# Fitting a nanobody to a DUF448 protein

How can one binder satisfy an exposed strand, whose backbone offers hydrogen bonds, and the helices beside it, where greasy side chains mingle with charged ones? That is the problem posed by this site on the DUF448 domain-containing protein of *Mycoplasmopsis synoviae*.

The target: MKNEKNNITRKCIVTSLILPVEKLTRFSFNKTTKELKLDIDKNLKSRGAYFLKNKDNWEILKKRRLLNKTFKYNFTIDIYNDIEKALWGTYEQEKNK

The starting nanobody (VHH): EVQLVESGGGVVQPGRSLRLSCAASGFTIGRKEMHWVRQAPGKGLEWIGNIFGEFSPKYNPSLKSLVTISRDDSTNTLYLQMNSLRAEDTAIYYCARSNYVSLYGGNPQGMQSWGKGTLVTVSS

Predicted complex (target, then binder):
Amino acid sequence: MKNEKNNITRKCIVTSLILPVEKLTRFSFNKTTKELKLDIDKNLKSRGAYFLKNKDNWEILKKRRLLNKTFKYNFTIDIYNDIEKALWGTYEQEKNK
Amino acid sequence: EVQLVESGGGVVQPGRSLRLSCAASGFTIGRKEMHWVRQAPGKGLEWIGNIFGEFSPKYNPSLKSLVTISRDDSTNTLYLQMNSLRAEDTAIYYCARSNYVSLYGGNPQGMQSWGKGTLVTVSS
């Protein structure tokens, strides 16, 4: 943490770009409970991974299994498919622009 | 200030249906993962299900055939429809908000806000 929460930057695990945390999607993984969450408010205490959300970056993330590397946990392809549905469902589900 | 207010509880006969409401204020209900949770007398909390954004609701597998969760964004209200009620469905029913979306793992935990609950008693 460099500064207060509203000035915080993080590196995207796909692009390596350093961006304001508000521009990034945060995944949070609790090793003890084995729970993976999409951390909308950026306030969960568990280890985080940050991702600049777009379809091209997601395909790289999924192909290279970057969440597995980051969290040292074996997430299956079915789990990646569920995450994809979570990331795009509010906006791509049934062609509602 | 975030507030969640459940309503619609009461005494109902077995076999009947009941719809519970949860009025939300202080945030936009569709932008958060919202949950229904119940607690039967002398028991722990039982997660019923959740709803977030445009996703289909997710349900506790043991309850999925009995309940339906829905949301009305124009009134900022969460609903729980319960069908074919049984005495074992007697419980205090809570709505709750999380600041995350559950992607993998066990039942959702760490709710940020809870309502005070509404009592449903299923009795003949």

Numbering runs sequentially along each chain and follows no antibody scheme. Every change is to the binder, and each mutant is compared with the template, the best design so far. All structures, and all verdicts on whether binding rises, falls or holds, are computed rather than measured.

## 1. Y100R

Does Y100R improve recognition of the target? No, predicted recognition worsens sharply. In the binder's CDR3, Y100 lies against target K37 and L44. With arginine there, the complex cannot be modelled reliably. Trading a flat ring for a positive charge beside a lysine is a plausible cause.

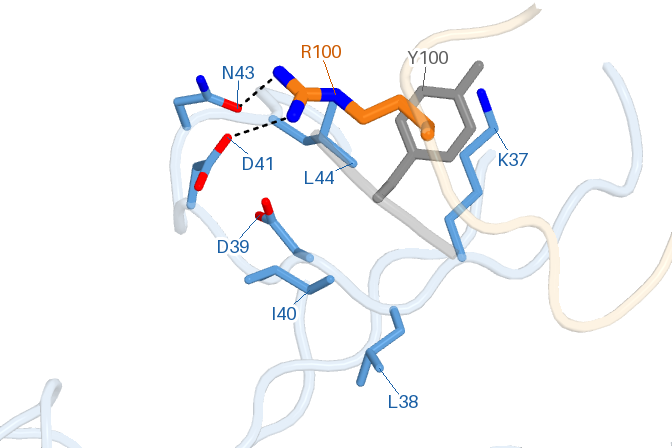
Y100R near target K37 and L44, with the old side chain gray, the new one orange and target residues blue. In every panel, a dashed line is a polar contact in that particular model; the discussion ignores those that don't recur across predictions.

## 2. F55L/L103G

What verdict describes the predicted effect of F55L/L103G on binding? Decline, and a steep one. F55, in CDR2, rests on target K85 and A86, while L103 nestles among target F27, L36, K37, L38 and I83. The mutant has no dependable placement. Glycine would empty that largely hydrophobic pocket, though neither change is tested alone.

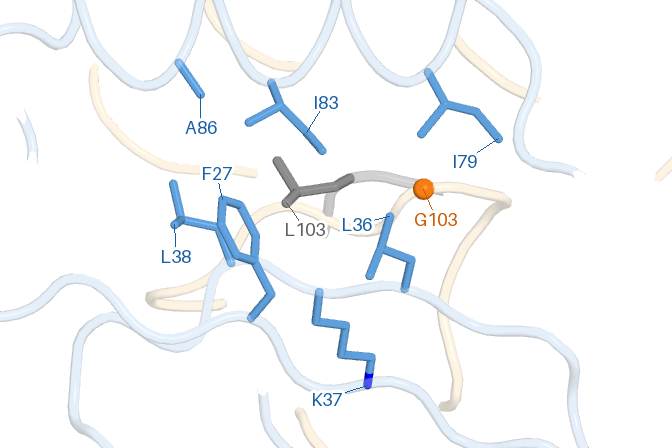
L103G among target F27, L36, L38 and I83.

## 3. G53I/F55Y

Does G53I/F55Y show enhanced affinity over the template? No, predicted affinity is diminished. G53 only grazes target T90, close to where F55 meets the helix. Both replacements add bulk and may crowd CDR2, but the mutant's structure is too uncertain to tell.

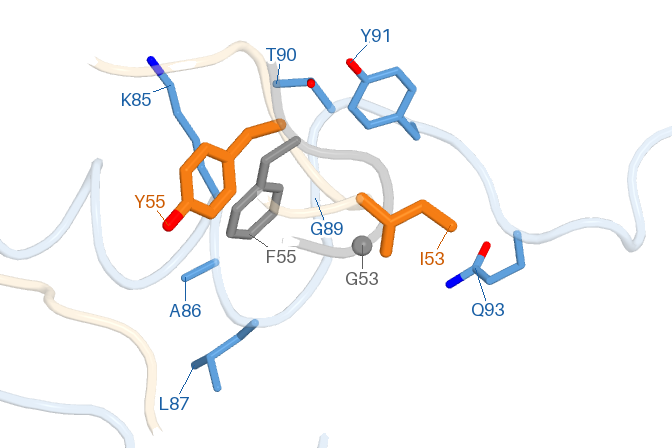
G53I and F55Y beside target K85, A86 and T90.

## 4. E54S/N99E/Y100W

Is binding stronger or weaker with E54S/N99E/Y100W? Much weaker, by prediction. In the template, E54 brushes target G89 and T90, N99 hydrogen-bonds to target I40 and D41, and Y100 covers target K37 and L44. No clear arrangement emerges for the mutant. Glutamate might repel D41, but any of the three could contribute.

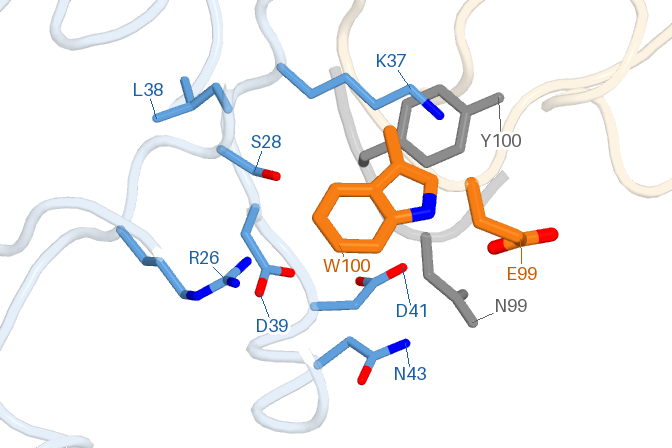
N99E and Y100W near target K37, D39 and D41.

## 5. R31D/Y104L

Which way does binding move with R31D/Y104L? Downward: predicted binding deteriorates. R31, in CDR1, has no consistent partner here. Y104 leans on target L36, Y73, F75 and I79 and hydrogen-bonds to Y73. Leucine may be too short to span that patch, although its contacts are unknown and R31D also reverses a charge.

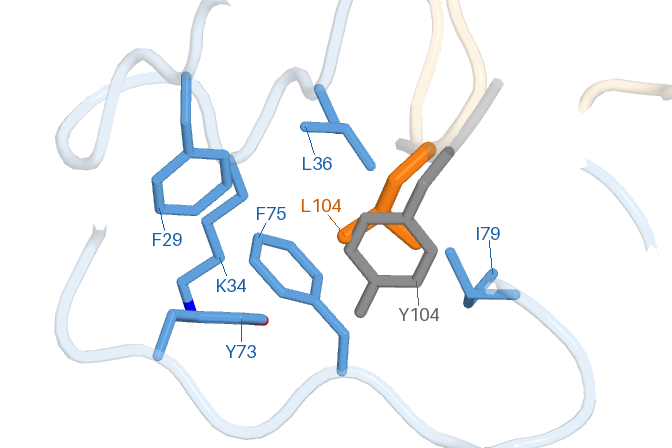
Y104L facing target L36, Y73, F75 and I79.

## 6. G53N/E54D/Y100A

After G53N/E54D/Y100A, how well does the nanobody bind? Probably less well than before, the calculation suggests. G53 and E54 hardly reach the target, whereas Y100 offers a whole ring to target K37 and L44. Losing that ring is the natural suspect, with no trustworthy structure to confirm it.

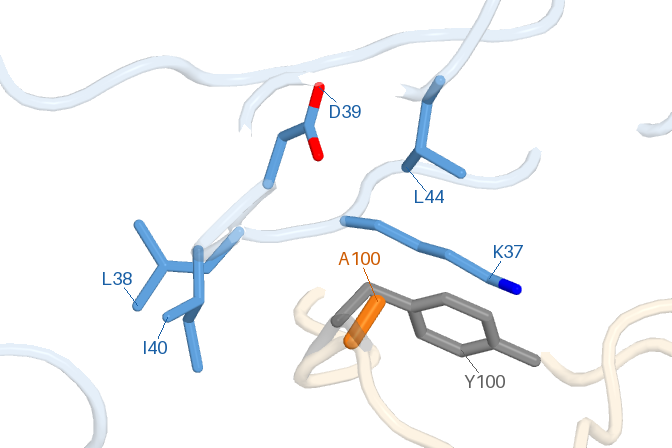
Y100A beside target K37 and L44.

## 7. N99D/L103I

Does N99D/L103I confer better recognition? No, modelled recognition is far worse, and the binder's position becomes uncertain. Aspartate would put a negative charge where N99 bonds to target D41. Isoleucine branches nearer the backbone than leucine and may fit poorly between target L36 and I83. Changes that preserve size can still be costly.

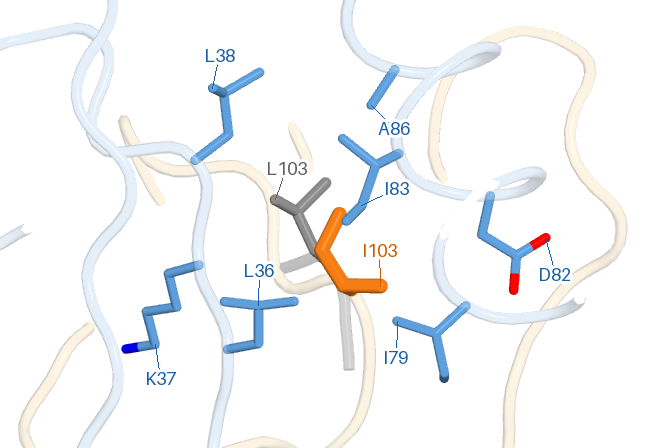
L103I among target L36, L38 and I83.

## 8. S102I

What is the predicted consequence of S102I? Decline. S102 only skims target L36, but its neighbours V101 and L103 pair their backbones with the target strand. A bulkier residue might disturb that pairing, though the mutant yields no reliable contacts to check.

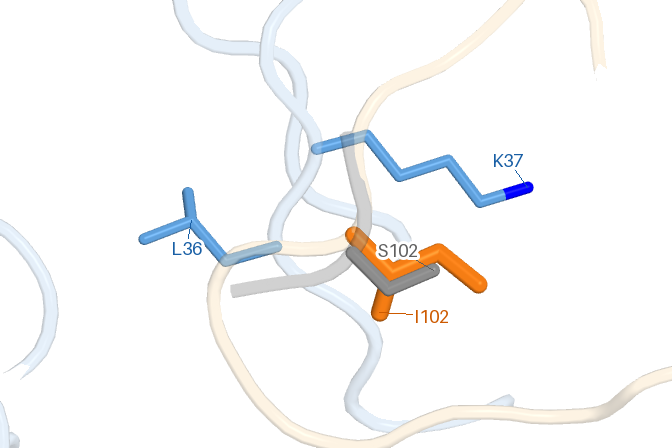
S102I next to target L36 and K37.

## 9. E54Q/N99L/N107Y

Is affinity enhanced by E54Q/N99L/N107Y? No, computed affinity is greatly diminished. E54 and N107 sit at the fringe, the latter by target E35. Leucine cannot reproduce the side-chain hydrogen bond from N99 to target D41, but without a credible complex the cause stays open.

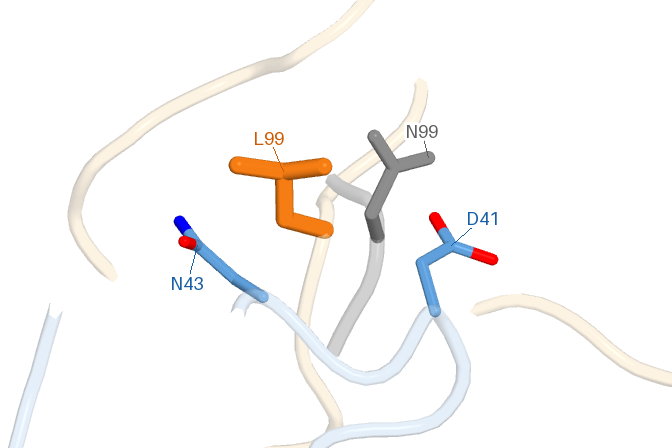
N99L near target D41 and N43.

## 10. Y100F/S102K/G105L

Which word suits binding by Y100F/S102K/G105L, stronger or weaker? Weaker, by a wide predicted margin. Position 100 loses a hydroxyl, 102 gains a positive charge near target K37, and 105 gives up a flexible glycine at the edge of target K34 and E35. The mutant cannot be placed securely, and these effects cannot be separated.

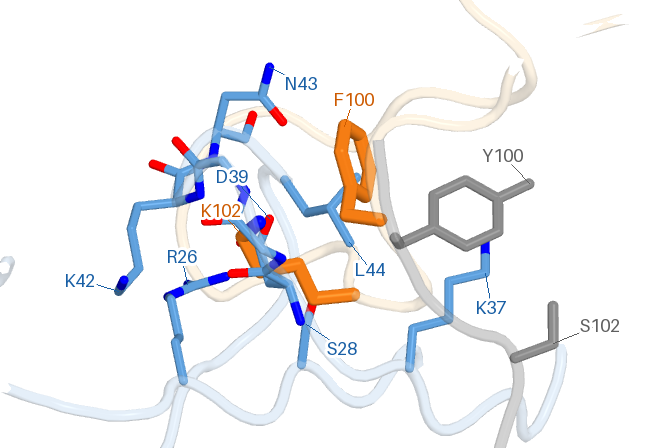
Y100F and S102K, overlaid on the template's pose, near target K37, D39 and L44.

## 11. F55I

In which direction does F55I shift binding? Upward: predicted binding improves greatly. Isoleucine keeps the contacts with target K85 and A86 and adds D82. Nearby, binder E54 gains hydrogen bonds to target T90, and binder K58 forms a salt bridge with target D82. The smaller side chain apparently lets CDR2 settle against the helix. This mutant becomes the template.

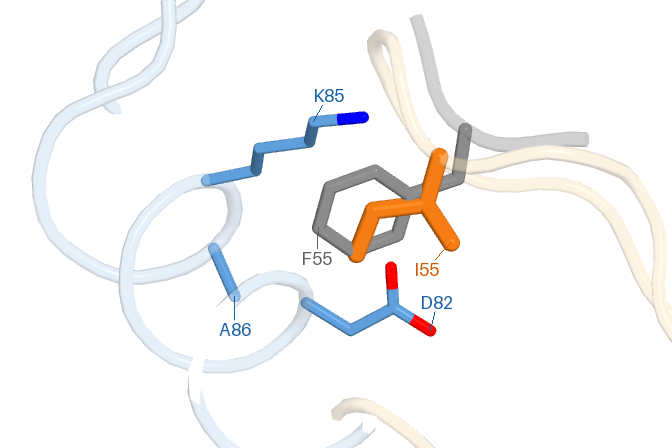
F55I, with the two binders superimposed, beside target D82, K85 and A86.

## 12. G30M/L103M

How well should the nanobody bind after G30M/L103M? Probably about as well as before, by prediction. M103 keeps the backbone bond to target L36 and the packing with L36 and I83, exchanging F27, K37 and L38 for A86. Position 30 loses a faint touch on target Y91, and binder R31 and D73 also lose interactions with it. Flexible methionine seems an adequate pocket filler, but the template stays.

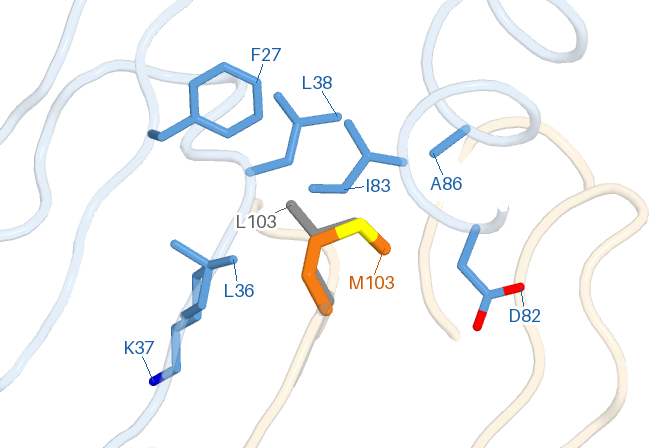
L103M among target F27, L36, I83 and A86.

## 13. R31K/F52W

Does recognition improve with R31K/F52W? No, it is predicted to worsen severely. In the current template, R31 lies against target Y91 and bonds to its backbone; lysine does neither. W52 meets target A86 as F52 did, but binder E54 loses its hold on target T90. The shorter cation, the larger ring or both could be responsible.

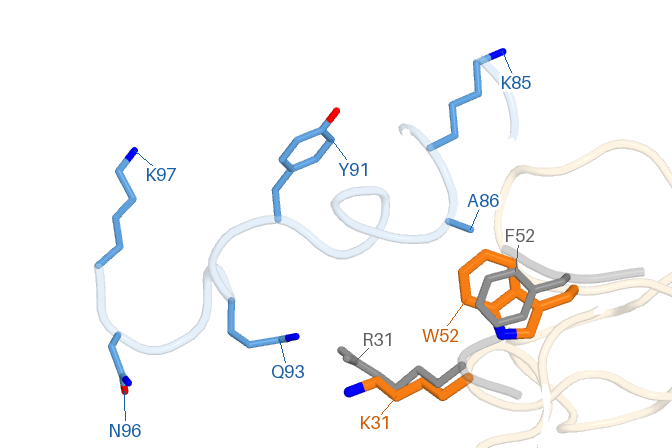
R31K and F52W near target A86 and Y91.

## 14. N99Y

What verdict captures the expected effect of N99Y on binding? Decline. N99 touches and hydrogen-bonds to target D41, whereas tyrosine makes only glancing contact with I40 and D41. Binder N107 also loses a hydrogen bond to target E35. Perhaps the large ring unsettles CDR3.

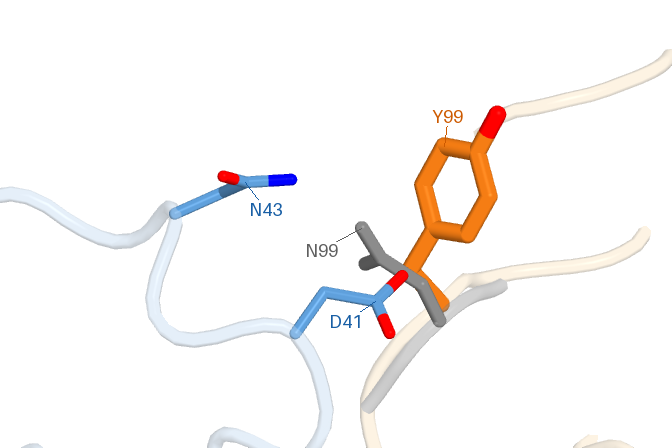
N99Y beside target D41 and N43.

## 15. G106V

Does G106V enhance affinity over the template? No, predicted affinity is comparable. Glycine's marginal contact with target E35 disappears, as does the bond from binder N107 to E35. This edge of the interface seems to matter little, and the template is unchanged.

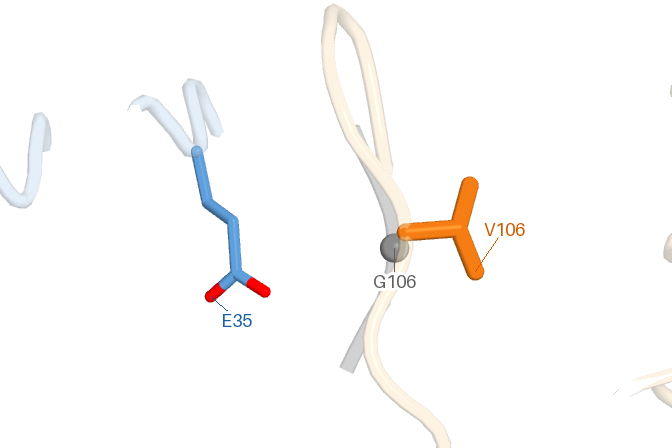
G106V near target E35.

## 16. G106V/M111L

Does G106V/M111L make binding stronger or weaker? Stronger, as modelled. V106 just brushes target E35, and neither residue at 111 has a lasting target contact. Since G106V alone is neutral, the gain points to M111L, by itself or together with valine. The contacts do not explain it: binder N99 even loses its hydrogen bond to target D41. Both changes join the template.

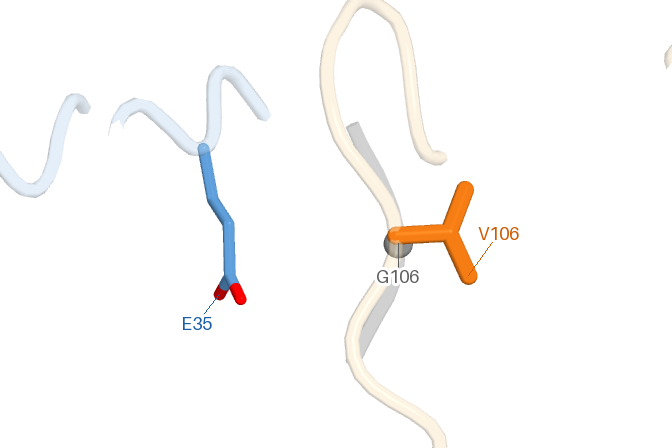
G106V alongside target E35.

## 17. Y100W/V101I/Y104K

Where does Y100W/V101I/Y104K take binding? Upward: computed binding improves. W100 still covers target K37 and L44, and I101 retains the packing and backbone bond with target L38. K104 loses tyrosine's hydrogen bond to target Y73 and its contact with K34, yet keeps the backbone bond to L36 and lies along Y73, F75 and I79, presumably using its hydrocarbon stem. No single change can claim the credit, and all three enter the template.

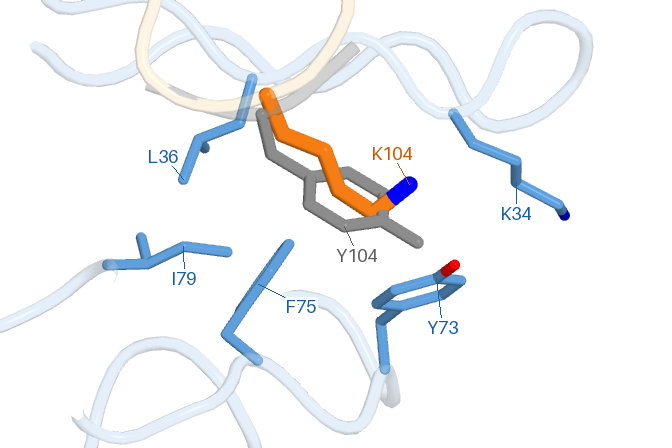
Y104K against target Y73, F75 and I79.

## 18. G30Y/L103V

How well does the nanobody bind once G30Y/L103V is made? Probably far less well, according to the prediction. V103 holds on to target L36 and I83 but no longer reaches F27, K37 or L38, while Y30 merely grazes target T90. Binder I55 and K58 both let go of target D82, and a new bond from binder K104 to the backbone of target K34 does not compensate. Valine likely underfills the pocket, though G30Y may share the blame.

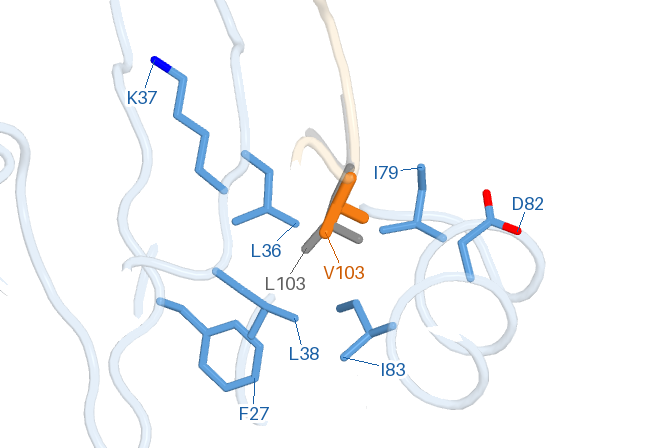
L103V among target F27, L36, L38 and I83.

## 19. T28L/S102N/K104W

Does T28L/S102N/K104W confer improved recognition? No, predicted recognition falls steeply. W104 keeps the backbone bond to target L36 and touches K34 and I79, but abandons Y73 and F75. L28 loses threonine's slight contact with target Y91, and N102 remains peripheral to target L36 and K37. A poor fit of the rigid indole is one reasonable reading, though it is not isolated.

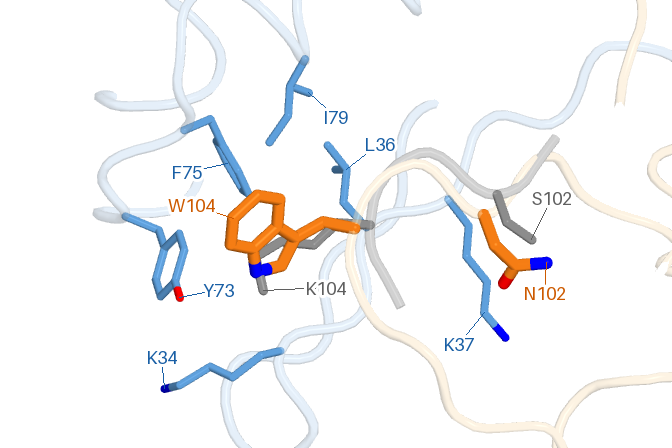
S102N and K104W near target K34, L36, Y73 and F75.

## What this target wants

The best design is mutant 17, which carries F55I/Y100W/V101I/Y104K/G106V/M111L and is predicted to bind far better than the start.

Its sequence: EVQLVESGGGVVQPGRSLRLSCAASGFTIGRKEMHWVRQAPGKGLEWIGNIFGEISPKYNPSLKSLVTISRDDSTNTLYLQMNSLRAEDTAIYYCARSNWISLKGVNPQGLQSWGKGTLVTVSS

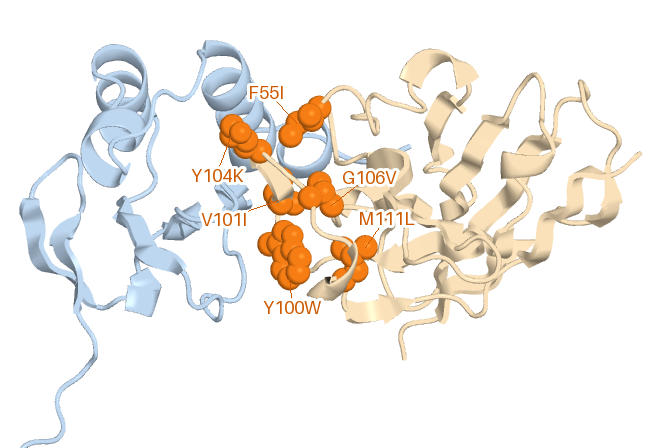
The whole final complex, with the target pale blue, the binder pale orange and side chains that differ from the start as orange spheres.

The predictions favor a CDR3 that pairs its backbone with target L36 and L38 through positions 101, 103 and 104. Along that stretch, they favor tyrosine or tryptophan at 100 over target K37 and L44, and valine or isoleucine at 101. Leucine at 103 fills the pocket around target F27 and I83, with methionine apparently tolerated. At 104, tyrosine and lysine can both lie across target Y73, F75 and I79.

On the helical side, they favor isoleucine at 55, the clearest single gain, with binder K58 reaching target D82, binder E54 against target T90 and binder R31 against target Y91. Leucine at 111, paired with valine at 106, also helps for reasons the contacts leave unexplained.

The predictions disfavor arginine at 100, tyrosine at 99 and isoleucine at 102. Less certainly, because these changes come in combinations, they also argue against acids at 99, glycine, valine or isoleucine at 103, leucine or tryptophan at 104, and extra bulk at 52 and 53.